Minibinder design against a YjzC family protein

The target is a bacterial protein of the YjzC family, or possibly one domain of it. The site consists of a strand near its C-terminus, the tail that follows, and the adjoining sheet surface.

Target sequence: MANEVYKPGQEVPKSGIYKVTHDTNHNEEHEVTAVMGERFPPCNHCGNHPRFVLVRAAHHIKNHENFR

Starting 94-residue minibinder: SKPMRIEVGDLTIVIYRDGDRVVVEITRRGTGKKTFSSRDPSPVRVAELIARGLRQFPGVRLLDVQLIRRKSSTTINILVEIDGELYIITFTVQ

Computed backbone of the complex, before any changes:
Amino acid sequence: MANEVYKPGQEVPKSGIYKVTHDTNHNEEHEVTAVMGERFPPCNHCGNHPRFVLVRAAHHIKNHENFR
Amino acid sequence: SKPMRIEVGDLTIVIYRDGDRVVVEITRRGTGKKTFSSRDPSPVRVAELIARGLRQFPGVRLLDVQLIRRKSSTTINILVEIDGELYIITFTVQ
Repeated sequence: MANEVYKPGQEVPKSGIYKVTHDTNHNEEHEVTAVMGERFPPCNHCGNHPRFVLVRAAHHIKNHENFR
Repeated sequence: SKPMRIEVGDLTIVIYRDGDRVVVEITRRGTGKKTFSSRDPSPVRVAELIARGLRQFPGVRLLDVQLIRRKSSTTINILVEIDGELYIITFTVQ
């Protein structure tokens, strides 16, 4: 649950803030917003090496109608 | 066009057109209403009006805004913290 690690291409299971870690050559940790139903992205520098761990879940308010 | 209403925490966000202007109203229960408008109805400007409005309320922290461009629409994700509770608002502008 809280300690699951996700990889690029996997579907985001829960909207929230994720900690992102890269490989040893690109060893910066940072946070990103990820939204349920989207997929975790690759890194332009290290490809599929980023790993994503949920830090803080968010209540997802989704409006299904478009504003036109 | 039809107004859009988004309920998040104790805030209500209403987005609508008034003539050639897009209007964003944000009301907080017990605090009041803030209103912003623009002649630029683009998804970027709509997101900017909401962000400006959210920043006006104490206890409300805007943490992130994402725009995802699609073929004929733009999806806006807004990460906001309201009195310690974390929310993501998702809606689409066409």

The binder's last strand pairs, backbone to backbone, with the target from His59 onward. Structures and effects on binding are computed, not measured, and each outcome reflects a prediction model's assessment of the interface. Every mutant is made from the working design, initially the starting sequence, and is carried forward only if it brings a predicted gain.

Q66F and L79I change a glutamine that hydrogen-bonds to the backbone of target Thr33 and a leucine lying against target Ile17 and Thr33. Computed binding goes down. The phenylalanine only grazes the target, and the isoleucine keeps Thr33 but misses Ile17. Either the lost bond or the looser packing could be responsible.

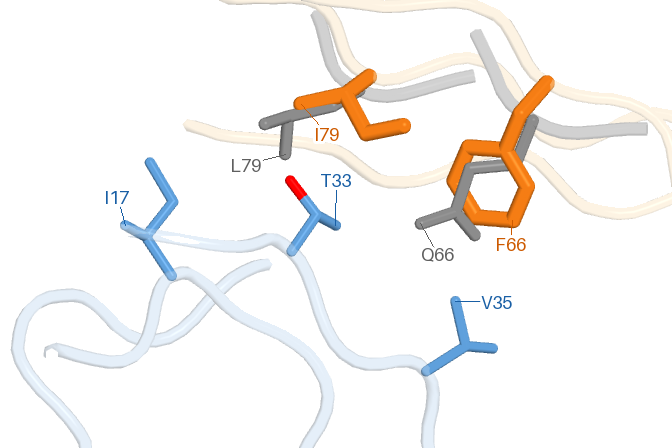
Q66F and L79I near target Ile17, Thr33 and Val35, with old side chains gray, new ones orange and target residues blue. Each close-up shows one of several predicted models, with close polar atoms joined by dashes; the discussion ignores those that don't recur across predictions.

E7W replaces a glutamate that skims target Ile61, and R17I an arginine bonded to the backbone of target Arg68. The modelled interaction is about as strong as before. The tryptophan stays peripheral, while the isoleucine meets target Phe67, perhaps making up for the lost hydrogen bond.

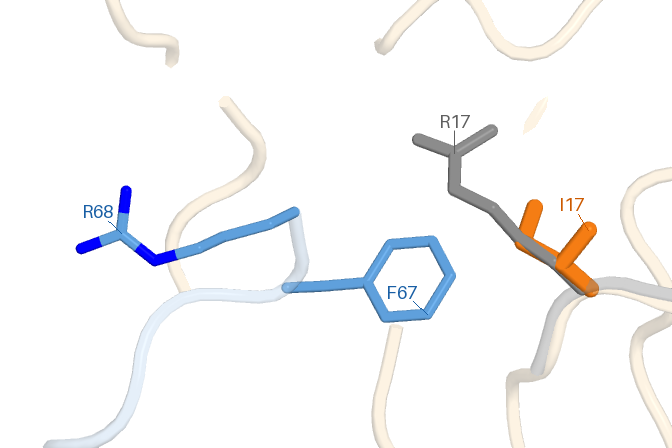
R17I with target Phe67 and Arg68.

Y87I and T92Y alter last-strand residues resting on target His59 and Asn66, respectively. Predicted binding hardly moves. The isoleucine adds target Ile61 and the new tyrosine hydrogen-bonds to target Lys62, but binder Glu85 and Gln94 lose hydrogen bonds, which may cancel the benefit.

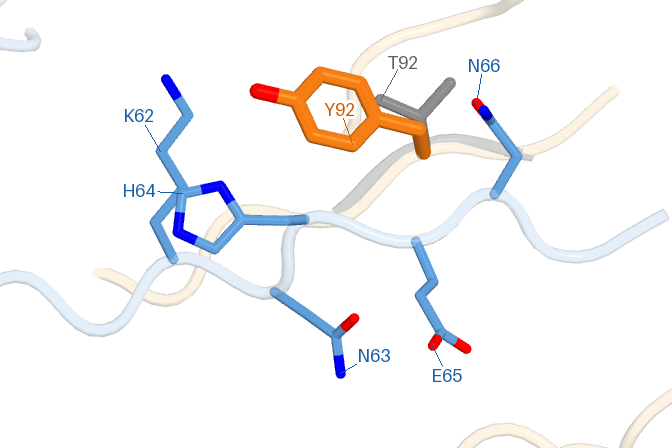
T92Y beside target Lys62 through Asn66.

I88H changes a last-strand isoleucine nestled among target Ser15, Val35, Ala58 and His60. The result is a predicted loss. Backbone pairing survives, but the histidine gives up Ala58 and His60, suggesting that a polar ring fits this partly nonpolar spot poorly.

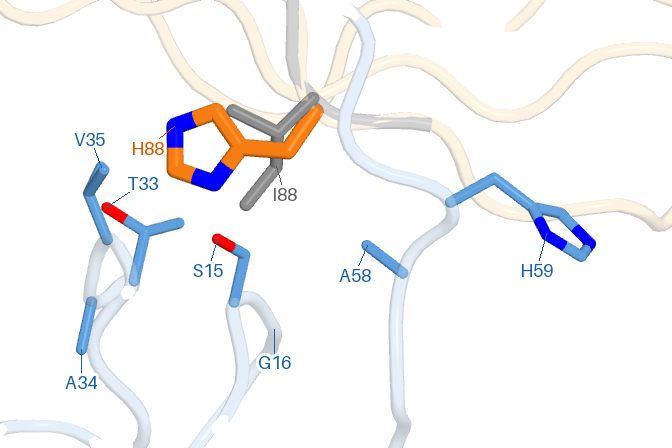
I88H among target Ser15, Val35, Ala58 and His59.

E81W replaces the salt-bridge partner of target Arg56, and V93I enlarges a valine at the edge of target Phe67. This mutant comes out behind in the prediction. Both new side chains lie against those same partners, but the salt bridge is gone, as is the backbone hydrogen bond from binder Gly84 to Arg56. That arginine probably prefers a carboxylate to a ring.

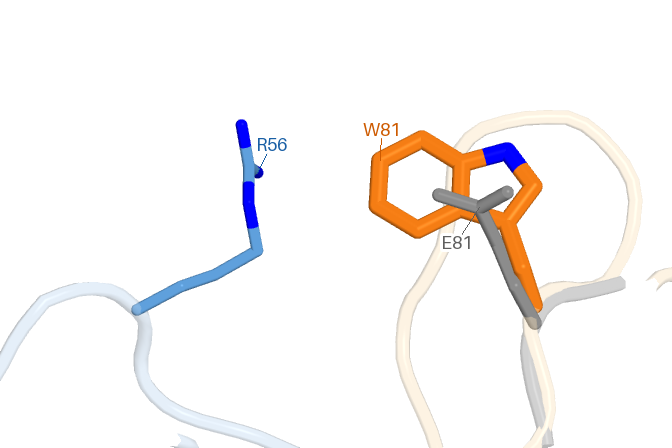
E81W next to target Arg56.

I89K puts a charge in place of an isoleucine in faint contact with target Ile61. It is predicted to weaken binding. The lysine reaches Ile61 and hydrogen-bonds to target Asn63, yet binder Met4 loses Asn63 and binder Lys2 loses its salt bridge to target Glu65. The new side chain may unsettle its neighbours.

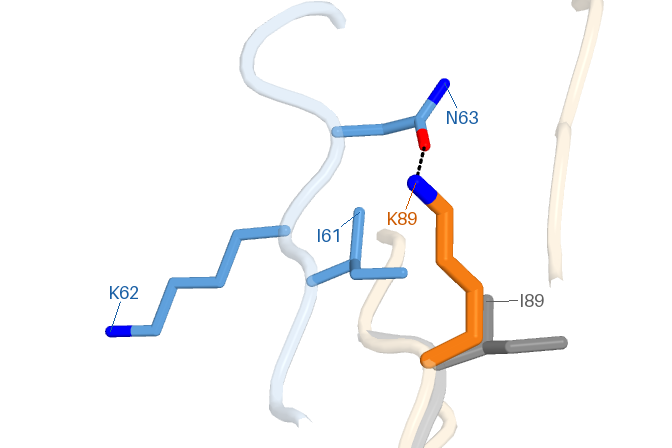
I89K with target Ile61, Lys62 and Asn63.

M4L changes a methionine touching target Asn63, Asn66 and Phe67, while R52E changes a helix residue with no lasting target contact. Computed binding stays level. The leucine keeps only Phe67, which may be the contact that matters most there, and the glutamate remains off the interface.

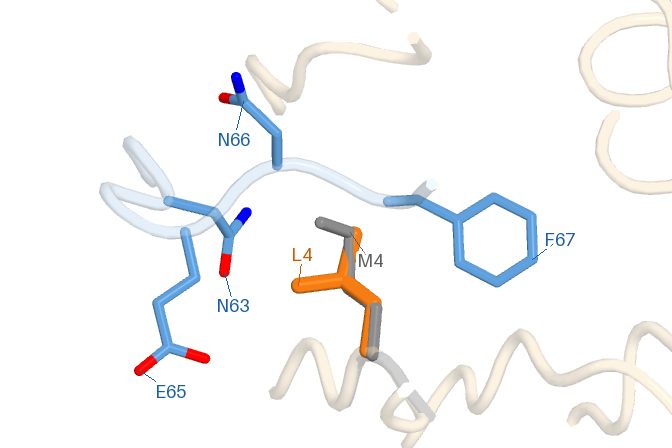
M4L near target Asn63, Glu65, Asn66 and Phe67.

E7A and F91D replace residues that just brush target Ile61 and Asn63, respectively. The modelled interaction gets weaker. Although the aspartate bonds to Asn63 and forms a salt bridge with target Arg68, binder Met4 and Ile15 both let go of target Phe67. New polar contacts seem a poor trade for that hydrophobic packing.

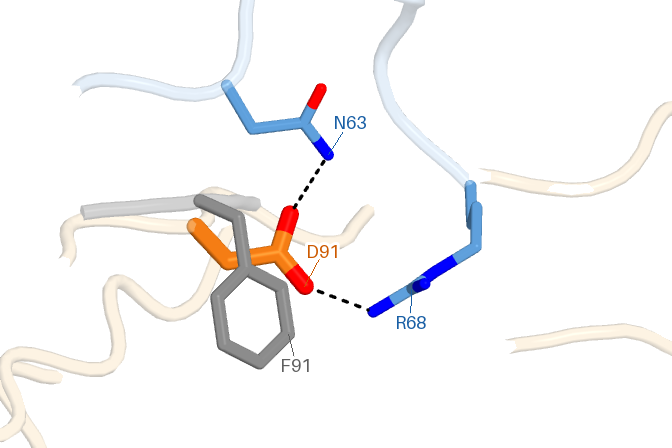
F91D with target Asn63 and Arg68.

M4L, at the methionine beside the target's tail, is next paired with I6F, where isoleucine lightly touches target Ile61 and Asn63. The prediction shows no clear difference. The leucine holds target Phe67 and the phenylalanine settles against Asn63, possibly offsetting the loss of binder Lys2's salt bridge.

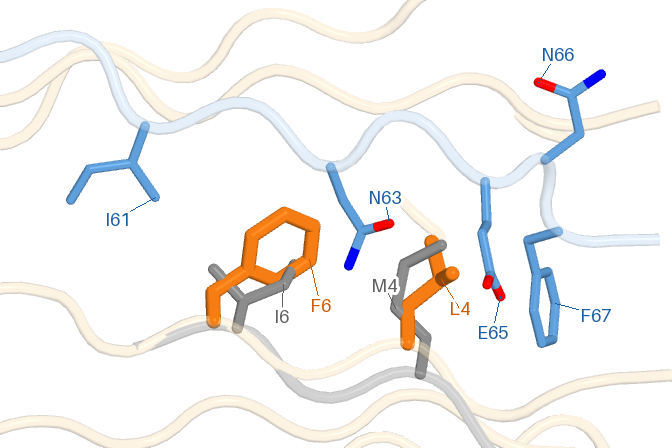
M4L and I6F near target Ile61, Asn63, Glu65 and Phe67.

I15V shortens a side chain that leans on target Phe67. Computed binding is essentially unchanged. Valine still reaches the ring, so the extra carbon appears dispensable.

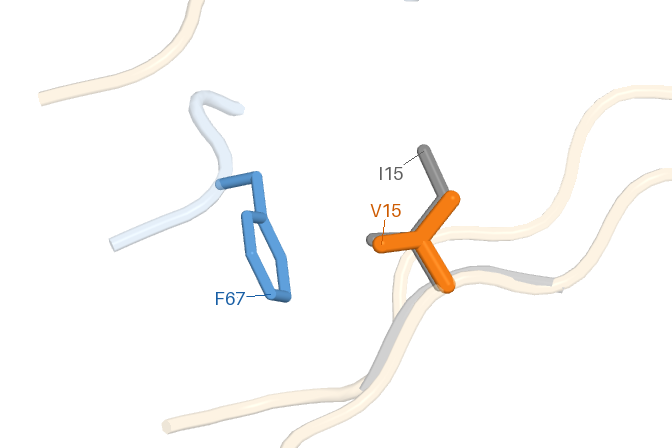
I15V beside target Phe67.

M4S and L79H put polar residues in place of the methionine at target Asn63, Asn66 and Phe67 and the leucine at target Ile17 and Thr33. The predicted loss is large. The serine scarcely reaches its partners, and the histidine hydrogen-bonds to Thr33 but leaves Ile17. Thinning two hydrophobic patches at once is the likely cause, though each mutation's share is unknown.

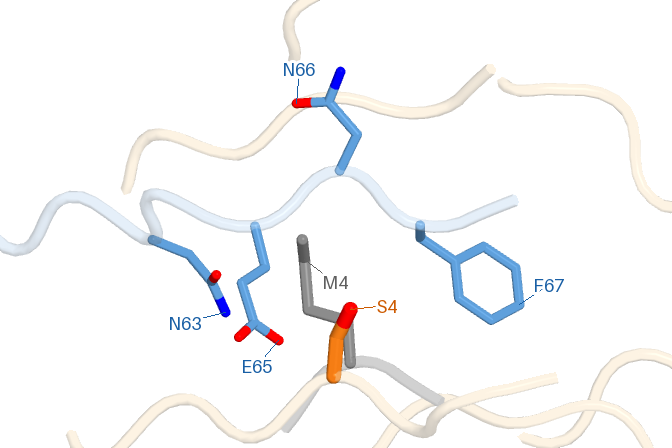
M4S near target Asn63, Glu65, Asn66 and Phe67.

I88V trims the isoleucine surrounded by target Ser15, Val35, Ala58 and His60. Computed binding goes up, and this mutant becomes the working design. Valine keeps the backbone pairing and all those neighbours except Ala58, while binder Ile68 gains contact with target Glu38. A smaller, still nonpolar side chain may let the two sheets sit together more comfortably.

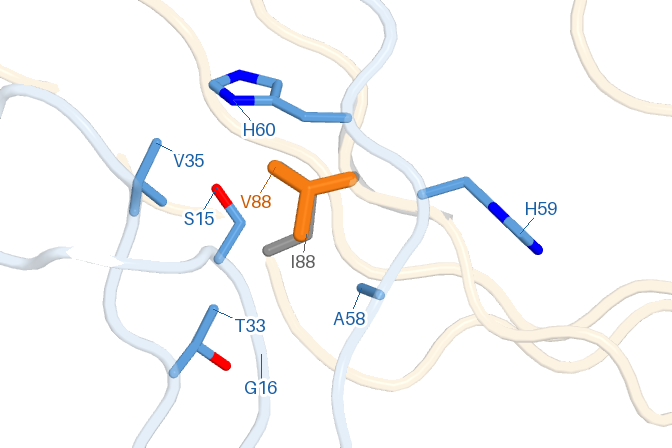
I88V among target Ser15, Val35, Ala58 and His60.

M4L and T92S change the methionine at target Asn63, Asn66 and Phe67 and a threonine that also touches Asn66. The mutant roughly ties with the working design in the prediction and is not kept. Both side chains lose Asn66, but the leucine's packing and the serine's backbone bond still hold Phe67, which apparently suffices.

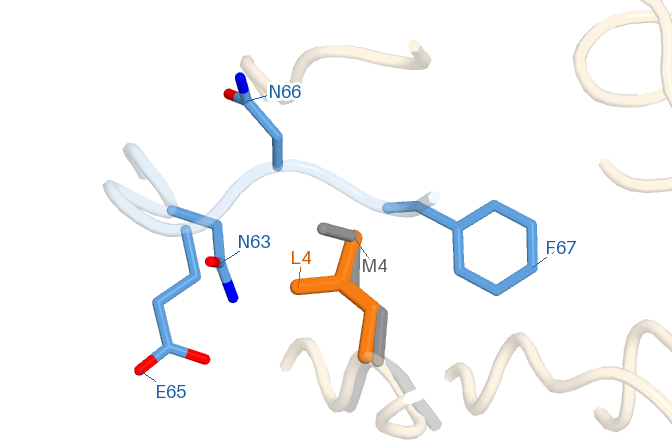
M4L with target Asn63, Asn66 and Phe67.

T90V replaces a threonine that hydrogen-bonds to target His60 and touches target Lys62, while T92S again shortens the threonine at target Asn66. The modelled interaction gets stronger, and both mutations join the working design. The valine loses His60 but retains Lys62 and the strand pairing. Binder Asn77 now bonds to target Glu38, and binder Tyr87 and Val88 reach target Ile61 and Ala58, respectively, suggesting a better-seated strand. T92S made no evident difference alongside M4L, which points toward T90V, but neither is tested alone.

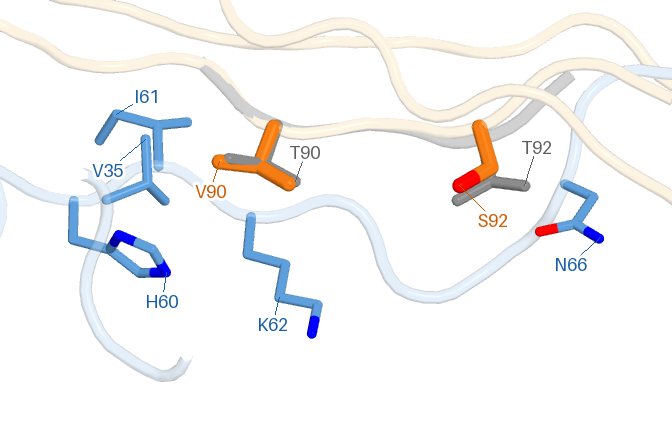
T90V and T92S with target His60, Ile61, Lys62 and Asn66.

V44A alters a helix residue off the interface, and I68V an isoleucine now only marginally touching target Glu38. Predicted binding holds steady. Neither replacement adds a contact, as might be expected of peripheral positions.

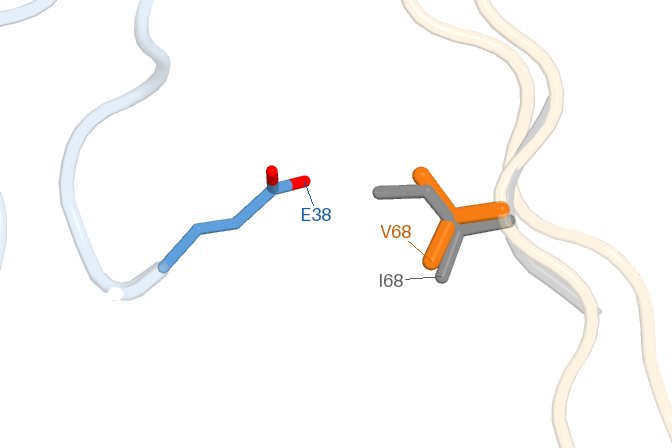
I68V near target Glu38.

P58E changes a loop proline with no stable partner on the target. Neither a gain nor a loss is predicted, probably because the glutamate finds no partner either.

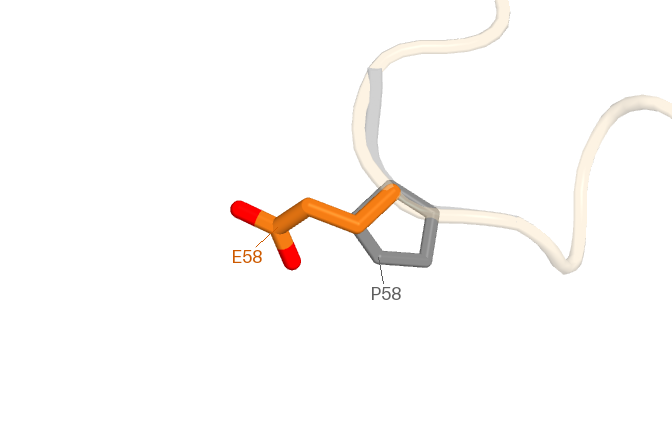
P58E, with no target residue near enough to draw.

E7D shortens the glutamate that skims target Ile61, and G9A adds a methyl group in a loop off the interface. Computed binding remains about the same. Neither new residue engages the target further, and binder Glu85 loses its hydrogen bond to target His59 at no apparent cost.

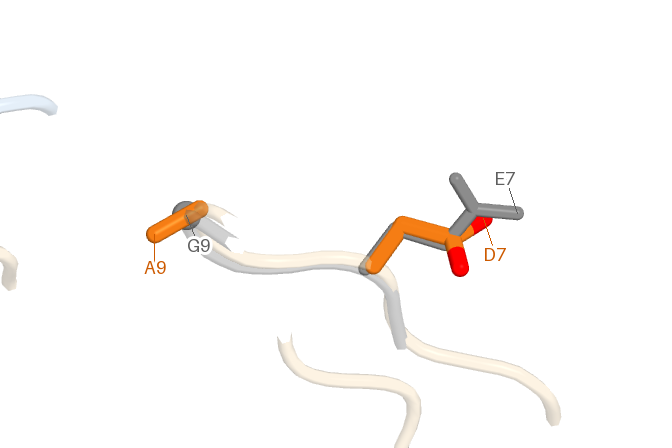
E7D and G9A, with no target residue close enough to show.

The best design overall carries I88V, T90V and T92S. It comes out far ahead of the start in the prediction, and its interface is modelled with confidence.

Final sequence: SKPMRIEVGDLTIVIYRDGDRVVVEITRRGTGKKTFSSRDPSPVRVAELIARGLRQFPGVRLLDVQLIRRKSSTTINILVEIDGELYVIVFSVQ

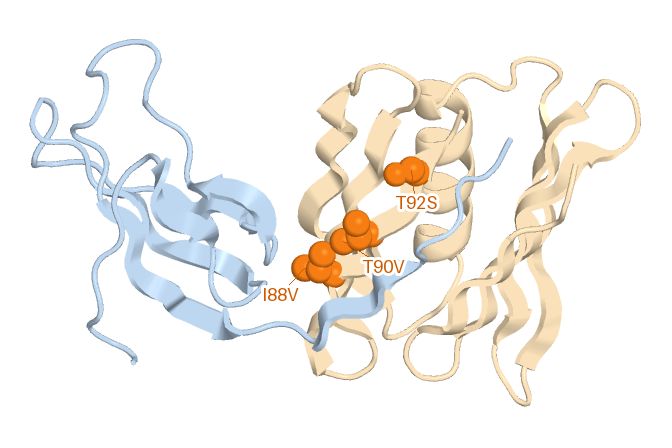
The final complex, with the target pale blue, the binder pale orange and side chains that differ from the start as orange spheres.

Against this target, the predictions favor a binder strand whose positions 86, 88, 90 and 92 pair with the backbone of target His59, Ile61, Asn63 and Phe67. Compact side chains suit it: valine does better than isoleucine or histidine at 88, and valine at 90 does well together with serine at 92. On either side, they favor nonpolar packing, with binder Leu79 and Leu86 covering target Ile17, and binder Met4, Ile15 and Val22 gathered around target Phe67. Leucine at 4 and valine at 15 are tolerated. Binder Glu81, facing target Arg56, and binder Gln66, facing target Thr33, look worth keeping, although that evidence comes from double mutants.

The predictions disfavor lysine at binder position 89 and combinations that put polar or charged residues at 4, 79 or 91, even when new hydrogen bonds or salt bridges form. They offer little reward for mutations away from the interface.